# Editing an antibody against a plasmid stabilization protein

The target is a plasmid stabilization protein from Alphaproteobacteria: MTLVTWTETAIDDLQAHAAYIAQFNPYAASRIVRHLFTAGNSLATFPKSGKARSDGTRELAVVHPYILVYDIVEDEVRILRVWHGAQDRG

The starting antibody Fv, numbered sequentially along each chain: VH: QVQLVQSGAEVKKPGASVKVSCKAFGYTFTRYAIHWVRQAPGQGLEWVGWISGDRDETNYAQKFQGRVTMTRDTSISTAYMELSRLRSDDTAVYYCARFNWTLRHLDIWGQGTMVTVSS VL: DIQMTQSPSSVSASVGDRVTIACRASESTIFTLNWYQQRPGKAPQLLIYARKKLQSGVPSRFSGSGSGTDFTLTINSLQPEDFATYYCQQAFFDPPTFGGGTKLEIK

Folding the sequences together gives this model.
Amino acid sequence: MTLVTWTETAIDDLQAHAAYIAQFNPYAASRIVRHLFTAGNSLATFPKSGKARSDGTRELAVVHPYILVYDIVEDEVRILRVWHGAQDRG
Amino acid sequence: QVQLVQSGAEVKKPGASVKVSCKAFGYTFTRYAIHWVRQAPGQGLEWVGWISGDRDETNYAQKFQGRVTMTRDTSISTAYMELSRLRSDDTAVYYCARFNWTLRHLDIWGQGTMVTVSS
Amino acid sequence: DIQMTQSPSSVSASVGDRVTIACRASESTIFTLNWYQQRPGKAPQLLIYARKKLQSGVPSRFSGSGSGTDFTLTINSLQPEDFATYYCQQAFFDPPTFGGGTKLEIK
Repeated sequence: MTLVTWTETAIDDLQAHAAYIAQFNPYAASRIVRHLFTAGNSLATFPKSGKARSDGTRELAVVHPYILVYDIVEDEVRILRVWHGAQDRG
Repeated sequence: QVQLVQSGAEVKKPGASVKVSCKAFGYTFTRYAIHWVRQAPGQGLEWVGWISGDRDETNYAQKFQGRVTMTRDTSISTAYMELSRLRSDDTAVYYCARFNWTLRHLDIWGQGTMVTVSS
Repeated sequence: DIQMTQSPSSVSASVGDRVTIACRASESTIFTLNWYQQRPGKAPQLLIYARKKLQSGVPSRFSGSGSGTDFTLTINSLQPEDFATYYCQQAFFDPPTFGGGTKLEIK
């Protein structure tokens, strides 16, 4: 059974995204964050479901347009960042 | 100065209604929600509900559904809470507080309105 | 609804002491955990938001920590004006819910 942990940076990323969404739709902010948190925690069951990256991390992109960046170390999944896909291009 | 000023204390009999006002000063009223929180004597804080500033949208705690109505008048930057079919256990101080949608906290509180329900 | 449990319900301490107050949520609040201070006869005031961020004007002797379901308010070097009741609150999910409060009494 794989443990999933969220780094302080990943939690801060979630908060930043919630704040941005809330400017347009306060109710959607909490729903999107709940979906992201649930998606990240699902990696306890399927830790390799995200796409492998060349730097040893993985990407899970199931909650469009957000991307969870994580690694797997000693039976632990560590959620490192929560990116917004559009901002990766800017 | 940013502040919320509430209407004065009320004494009511069981079965009556009370309407408490909350006037906002020093900020753009429509950018924030107003939450209502009550505190019975010697007790903790209990959330009653909120009303949005920019939409005519409300959300009430389950125990108050059907007895509470929250309204606002944006032309005078004022929120209202009306509680009907009052019971003695509705005796409490009723606070209004400004909710920041982005930071998700109650950063400005009114002074409170004591509502006493007694026969 | 998310239940918020505070402990202890009251604490007595001396000026200069370090005091820690705990808050536990029945399910994860993720990041929206706030702390309020209420002095006797006064309205509550925001102290800490987003688990760990100090509201403007709050002295640095106050700090917040924790994540998920377990959160802590710490007061370093207790001062006489810190005599109050402290409430935690989750505000991520509706309904927002408060803890039962912790009354801090100075010996």

All structures here are computer models, and every effect on binding is predicted from them rather than measured.

## 1. Heavy-chain W50V

Heavy-chain W50, in CDR-H2, has no consistent target contact. How would binding shift with W50V?

It would likely weaken. The mutant cannot be placed reliably on the target. The large ring may support neighboring loops in a way valine cannot.

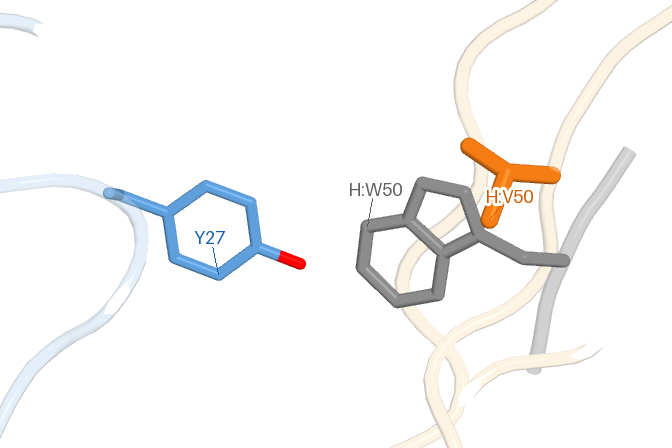
Heavy-chain W50V near target Y27, with the old side chain gray, the new one orange and the target blue. In every panel, a dashed line is a polar contact in that particular model; the description keeps to bonds found in a majority of the models.

## 2. Heavy-chain E57I, light-chain I30L

Heavy-chain E57 (CDR-H2) grazes target Y27, and light-chain I30 (CDR-L1) rests against target V33 and F37. Is this mutant likely to gain or lose affinity?

It is likely to lose affinity. Its position is uncertain, so contacts cannot show which edit is responsible.

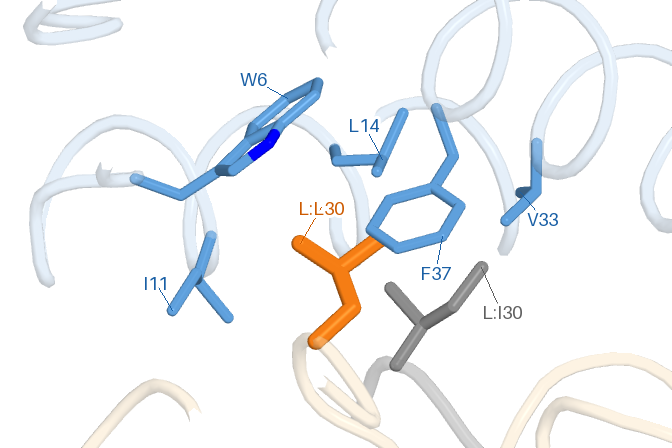
Light-chain I30L with target W6, I11, L14, V33 and F37.

## 3. Heavy-chain W50P, light-chain R51N

Heavy-chain W50 has no regular partner, while light-chain R51 (CDR-L2) forms salt bridges with target E8 and D12 and touches I11. Do these edits weaken binding?

Yes, they are predicted to. No dependable pose emerges. Asparagine cannot replace the positive charge, and proline may distort the backbone.

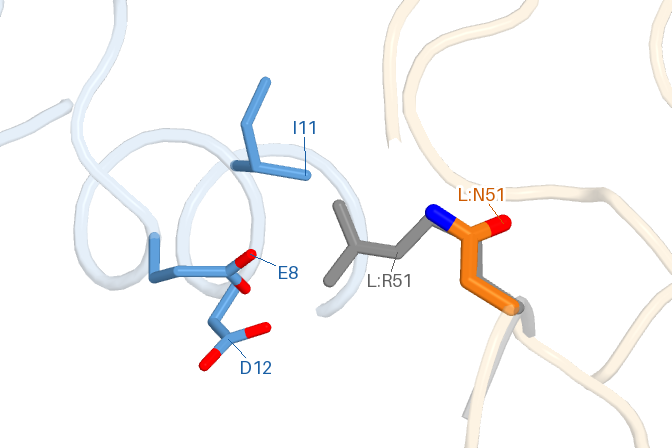
Light-chain R51N with target E8, I11 and D12.

## 4. Light-chain I30D, R51W, K53T

Light-chain I30 meets target V33 and F37, light-chain R51 pairs with target E8 and D12, and light-chain K53 brushes target Q15. Do these edits compromise recognition?

Yes, predicted recognition suffers. The new contacts are unresolved, but placing an acid by a hydrophobic patch and removing a salt-bridge partner are both plausible costs.

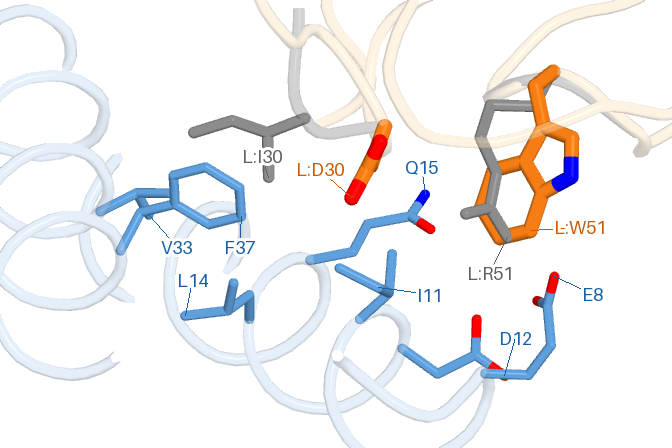
Light-chain I30D and R51W with target residues including E8, D12, V33 and F37.

## 5. Heavy-chain W50L

Is there any binding benefit from leucine at heavy-chain W50, which makes no lasting target contact?

None. It is a predicted liability, with no trustworthy pose. Leucine fares like valine, suggesting that hydrophobicity alone cannot replace the ring.

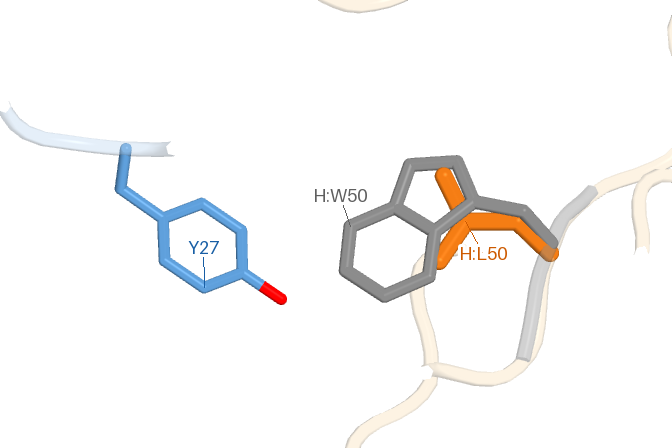
Heavy-chain W50L near target Y27.

## 6. Light-chain I30E

Light-chain I30 lies against target V33 and F37. Does I30E weaken or strengthen the grip?

It weakens the predicted grip. The pose is unclear, but a carboxylate is costly to strip of water and probably suits this nonpolar patch poorly.

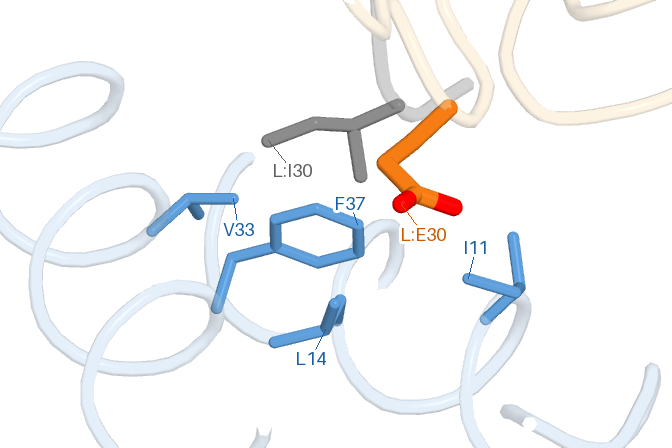
Light-chain I30E with target I11, L14, V33 and F37.

## 7. Light-chain E27R, S28R, F93P

In the light chain, E27 has no stable contact, S28 touches target F37, and F93 (CDR-L3) leans on target R34. How would binding shift with these edits?

It would likely weaken. No convincing pose separates their effects. Two arginines may crowd CDR-L1, while proline removes an aromatic surface.

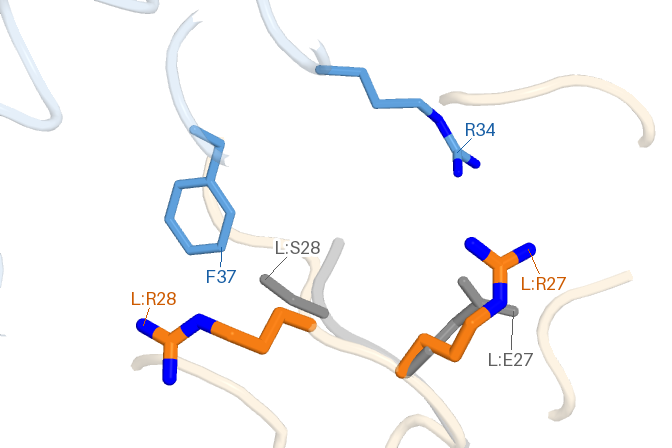
Light-chain S28R and E27R with target R34 and F37.

## 8. Heavy-chain E57A

Heavy-chain E57 only skims target Y27. Is E57A likely to gain or lose affinity?

Likely neither; affinity probably holds. Alanine makes no persistent contact, suggesting that the glutamate contributes little here. The starting design remains the parent sequence.

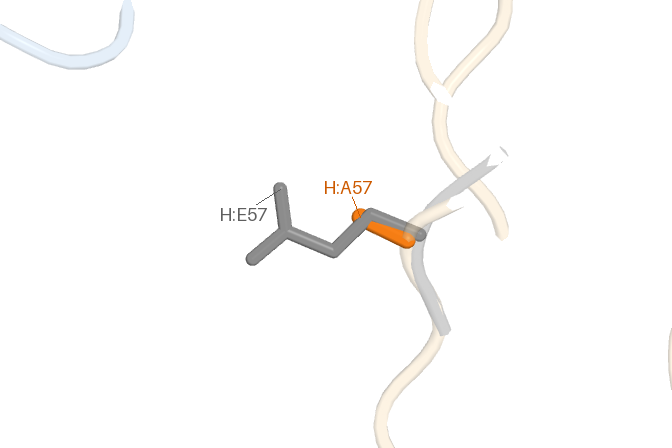
Heavy-chain E57A, with no target residue near enough to draw.

## 9. Heavy-chain R104F, light-chain I30L

Heavy-chain R104 (CDR-H3) has no steady partner, and light-chain I30 contacts target V33 and F37. Do these edits weaken binding?

No, they strengthen predicted binding, and this mutant becomes the parent sequence. Heavy-chain F104 settles against target S30 and V33, and light-chain L30 against target W6 and F37. Elsewhere, heavy-chain R31 gains a hydrogen bond to the target Q23 backbone, and light-chain F31 loses contact with target V33.

The new ring plausibly adds useful nonpolar packing. Neither edit is tested alone, however, and light-chain I30L also appears in the unfavorable second mutant.

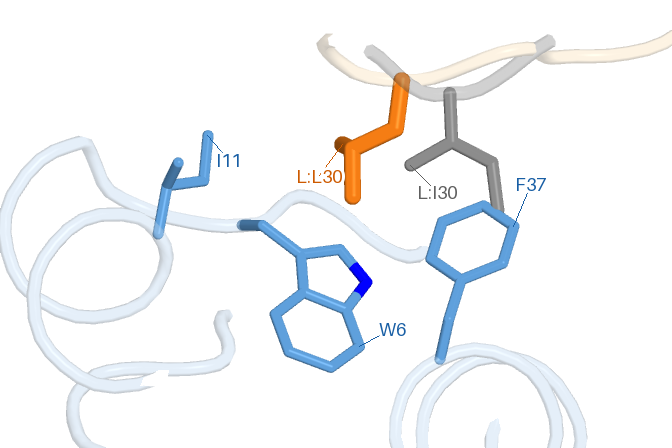
Light-chain I30L with target W6, I11 and F37.

## 10. Heavy-chain E57Q

In the new parent sequence, heavy-chain E57 hydrogen-bonds to target Y27 and rests against it. Does E57Q compromise recognition?

No, predicted recognition is essentially unaffected. Glutamine preserves both interactions, so the charge seems dispensable. The edit is not carried forward.

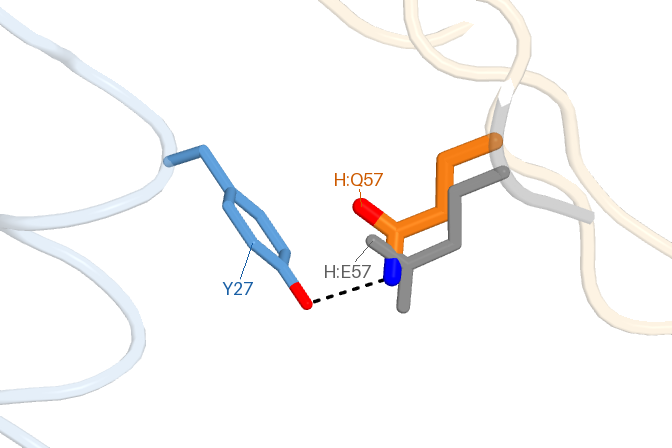
Heavy-chain E57Q with target Y27.

## 11. Heavy-chain R55F, light-chain K53Q and F92R

Heavy-chain R55 grazes target N25, light-chain K53 grazes target Q15, and light-chain F92 (CDR-L3) covers target V33, R34 and F37. Is there any binding benefit from these edits?

None. Together they are a large predicted liability, with no reliable pose. Light-chain F92R is the main suspect, since it trades a well-packed ring for a positive charge near target R34, but it is not isolated.

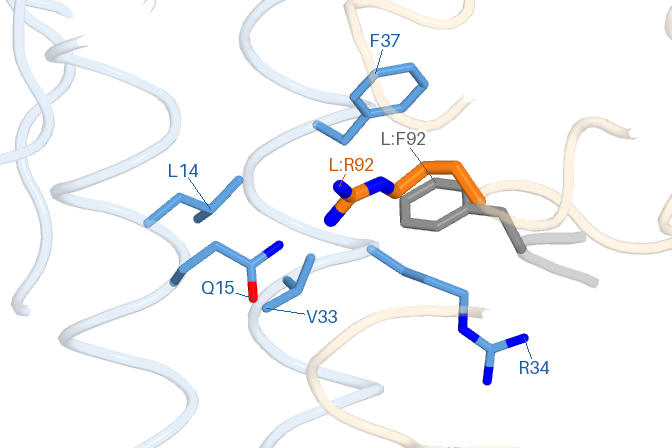
Light-chain F92R with target L14, Q15, V33, R34 and F37.

## 12. Heavy-chain T102N, F104A

In CDR-H3, heavy-chain T102 contacts target A18, and heavy-chain F104 contacts target S30 and V33. Do these edits weaken or strengthen the grip?

They greatly weaken the predicted grip, and the placement becomes uncertain. Alanine probably leaves a gap, while polar asparagine may be a poor match for the target's alanine-rich surface.

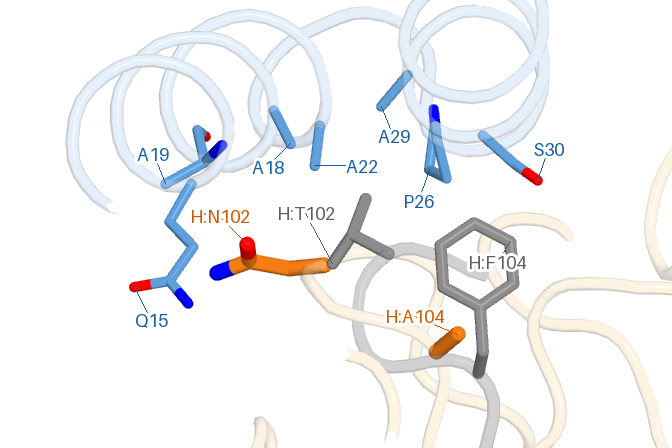
Heavy-chain T102N and F104A with target residues including A18, A19, A22 and S30.

## 13. Heavy-chain S52N

Heavy-chain S52, in CDR-H2, has no consistent target contact. How would binding shift with S52N?

It would probably strengthen, and the edit joins the parent sequence. The longer asparagine just reaches target Y27, a contact too slight to explain the gain.

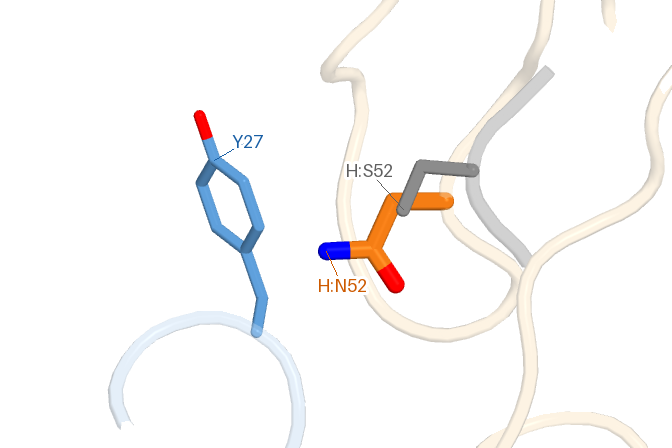
Heavy-chain S52N with target Y27.

## 14. Heavy-chain F99G and W101G, light-chain F92L

Heavy-chain F99 brushes target R34, and heavy-chain W101 spans target P26, Y27 and S30. Light-chain F92 covers target V33, R34 and F37. Is this mutant likely to gain or lose affinity?

It is likely to lose affinity. Heavy-chain G99 has no lasting contact, and heavy-chain G101 only skims target P26 and Y27. Light-chain L92 keeps a backbone hydrogen bond to target R34 but packs only against F37.

Heavy-chain A33 and N52 gain hydrogen bonds to target Y27, while heavy-chain R31 and E57 lose contacts. This rearrangement apparently cannot offset the missing aromatic rings.

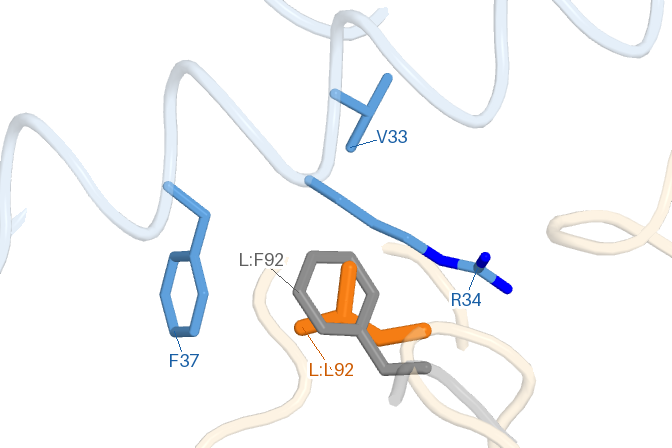
Light-chain F92L with target V33, R34 and F37.

## 15. Heavy-chain F99G, light-chain A91D

Heavy-chain F99 and light-chain A91 both make only glancing contact with target R34. Do these edits weaken binding?

Yes, predicted binding falls sharply, with no credible pose to explain why. A cavity and a new charge might disturb the packing of the two CDR3 loops.

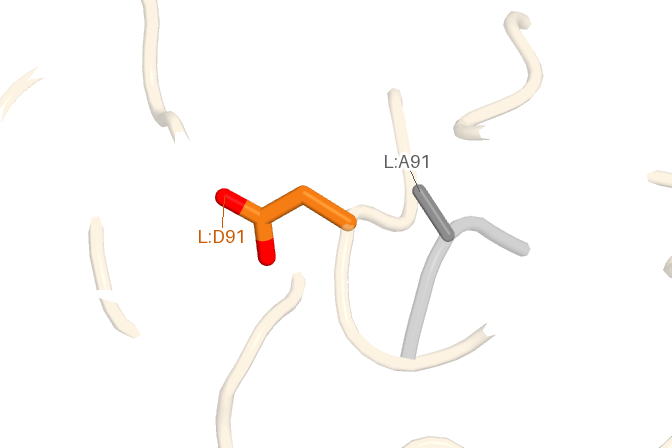
Light-chain A91D, with no target residue near enough to draw.

## 16. Light-chain L30Y, F92E

Light-chain L30 touches target W6 and F37, and light-chain F92 touches target V33, R34 and F37. Do these edits compromise recognition?

Yes, predicted recognition is severely compromised. Light-chain Y30 retains only target W6. Light-chain E92 keeps target F37 and the backbone hydrogen bond to R34, but loses its packing against V33 and R34. An opposite charge near that arginine seems no substitute for nonpolar coverage, though either edit may contribute.

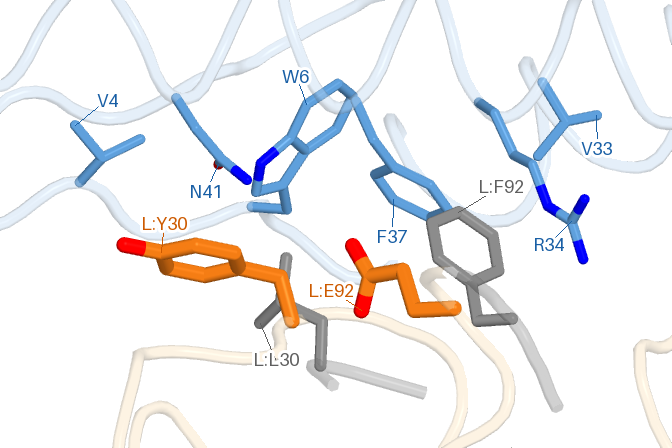
Light-chain F92E and L30Y with target residues including W6, V33, R34 and F37.

## 17. Heavy-chain R55N, E57M, T102W

Heavy-chain R55 grazes target N25, heavy-chain E57 rests on target Y27, and heavy-chain T102 now only skims target A18, A22 and A29. Is there any binding benefit from these edits?

Yes, a predicted benefit, and all three are kept. Heavy-chain W102 spreads over target A18, A19, A22 and P26, whose small side chains plausibly leave room for a broad ring. Heavy-chain M57 stays against target Y27, heavy-chain N55 has no regular partner, and heavy-chain R31 loses its bond to target Q23. The tryptophan is the likeliest contributor, but is not tested alone.

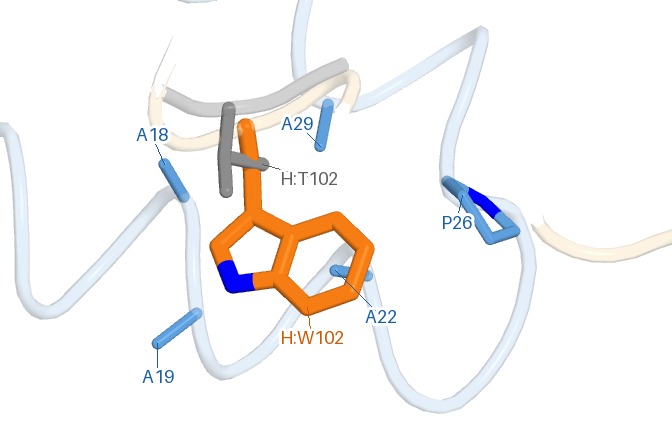
Heavy-chain T102W with target A18, A19, A22, P26 and A29.

## What the target favors

The best design overall is mutant 17: VH: QVQLVQSGAEVKKPGASVKVSCKAFGYTFTRYAIHWVRQAPGQGLEWVGWINGDNDMTNYAQKFQGRVTMTRDTSISTAYMELSRLRSDDTAVYYCARFNWWLFHLDIWGQGTMVTVSS VL: DIQMTQSPSSVSASVGDRVTIACRASESTLFTLNWYQQRPGKAPQLLIYARKKLQSGVPSRFSGSGSGTDFTLTINSLQPEDFATYYCQQAFFDPPTFGGGTKLEIK

It carries heavy-chain S52N, R55N, E57M, T102W and R104F, plus light-chain I30L. Its predicted binding is far better than the starting design's, and its interface is modelled with moderate confidence.

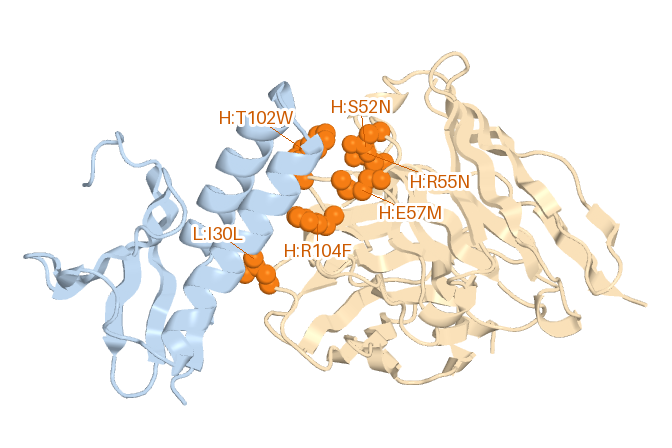
The final complex, with the target pale blue, the binder pale orange and the changed side chains as orange spheres.

The predictions favor broad nonpolar coverage of the target's helices. Aromatic heavy-chain W101, W102 and F104 cover the surface between target A18 and V33. Light-chain L30, F92 and F93 gather around target F37, while light-chain F31 meets target I11 and Q15.

The favored design keeps positive light-chain R51 and K52 opposite target E8, and heavy-chain R31 hydrogen-bonded to the target A22 backbone. Near target Y27, heavy-chain position 52 prefers asparagine to serine, while heavy-chain position 57 accepts several side chains.

The predictions argue against acids at light-chain position 30 and, with only combined edits as evidence, against charges at light-chain 91 or 92 and against shrinking the CDR-H3 aromatics. They also favor keeping heavy-chain W50, even though it makes no consistent contact with the target.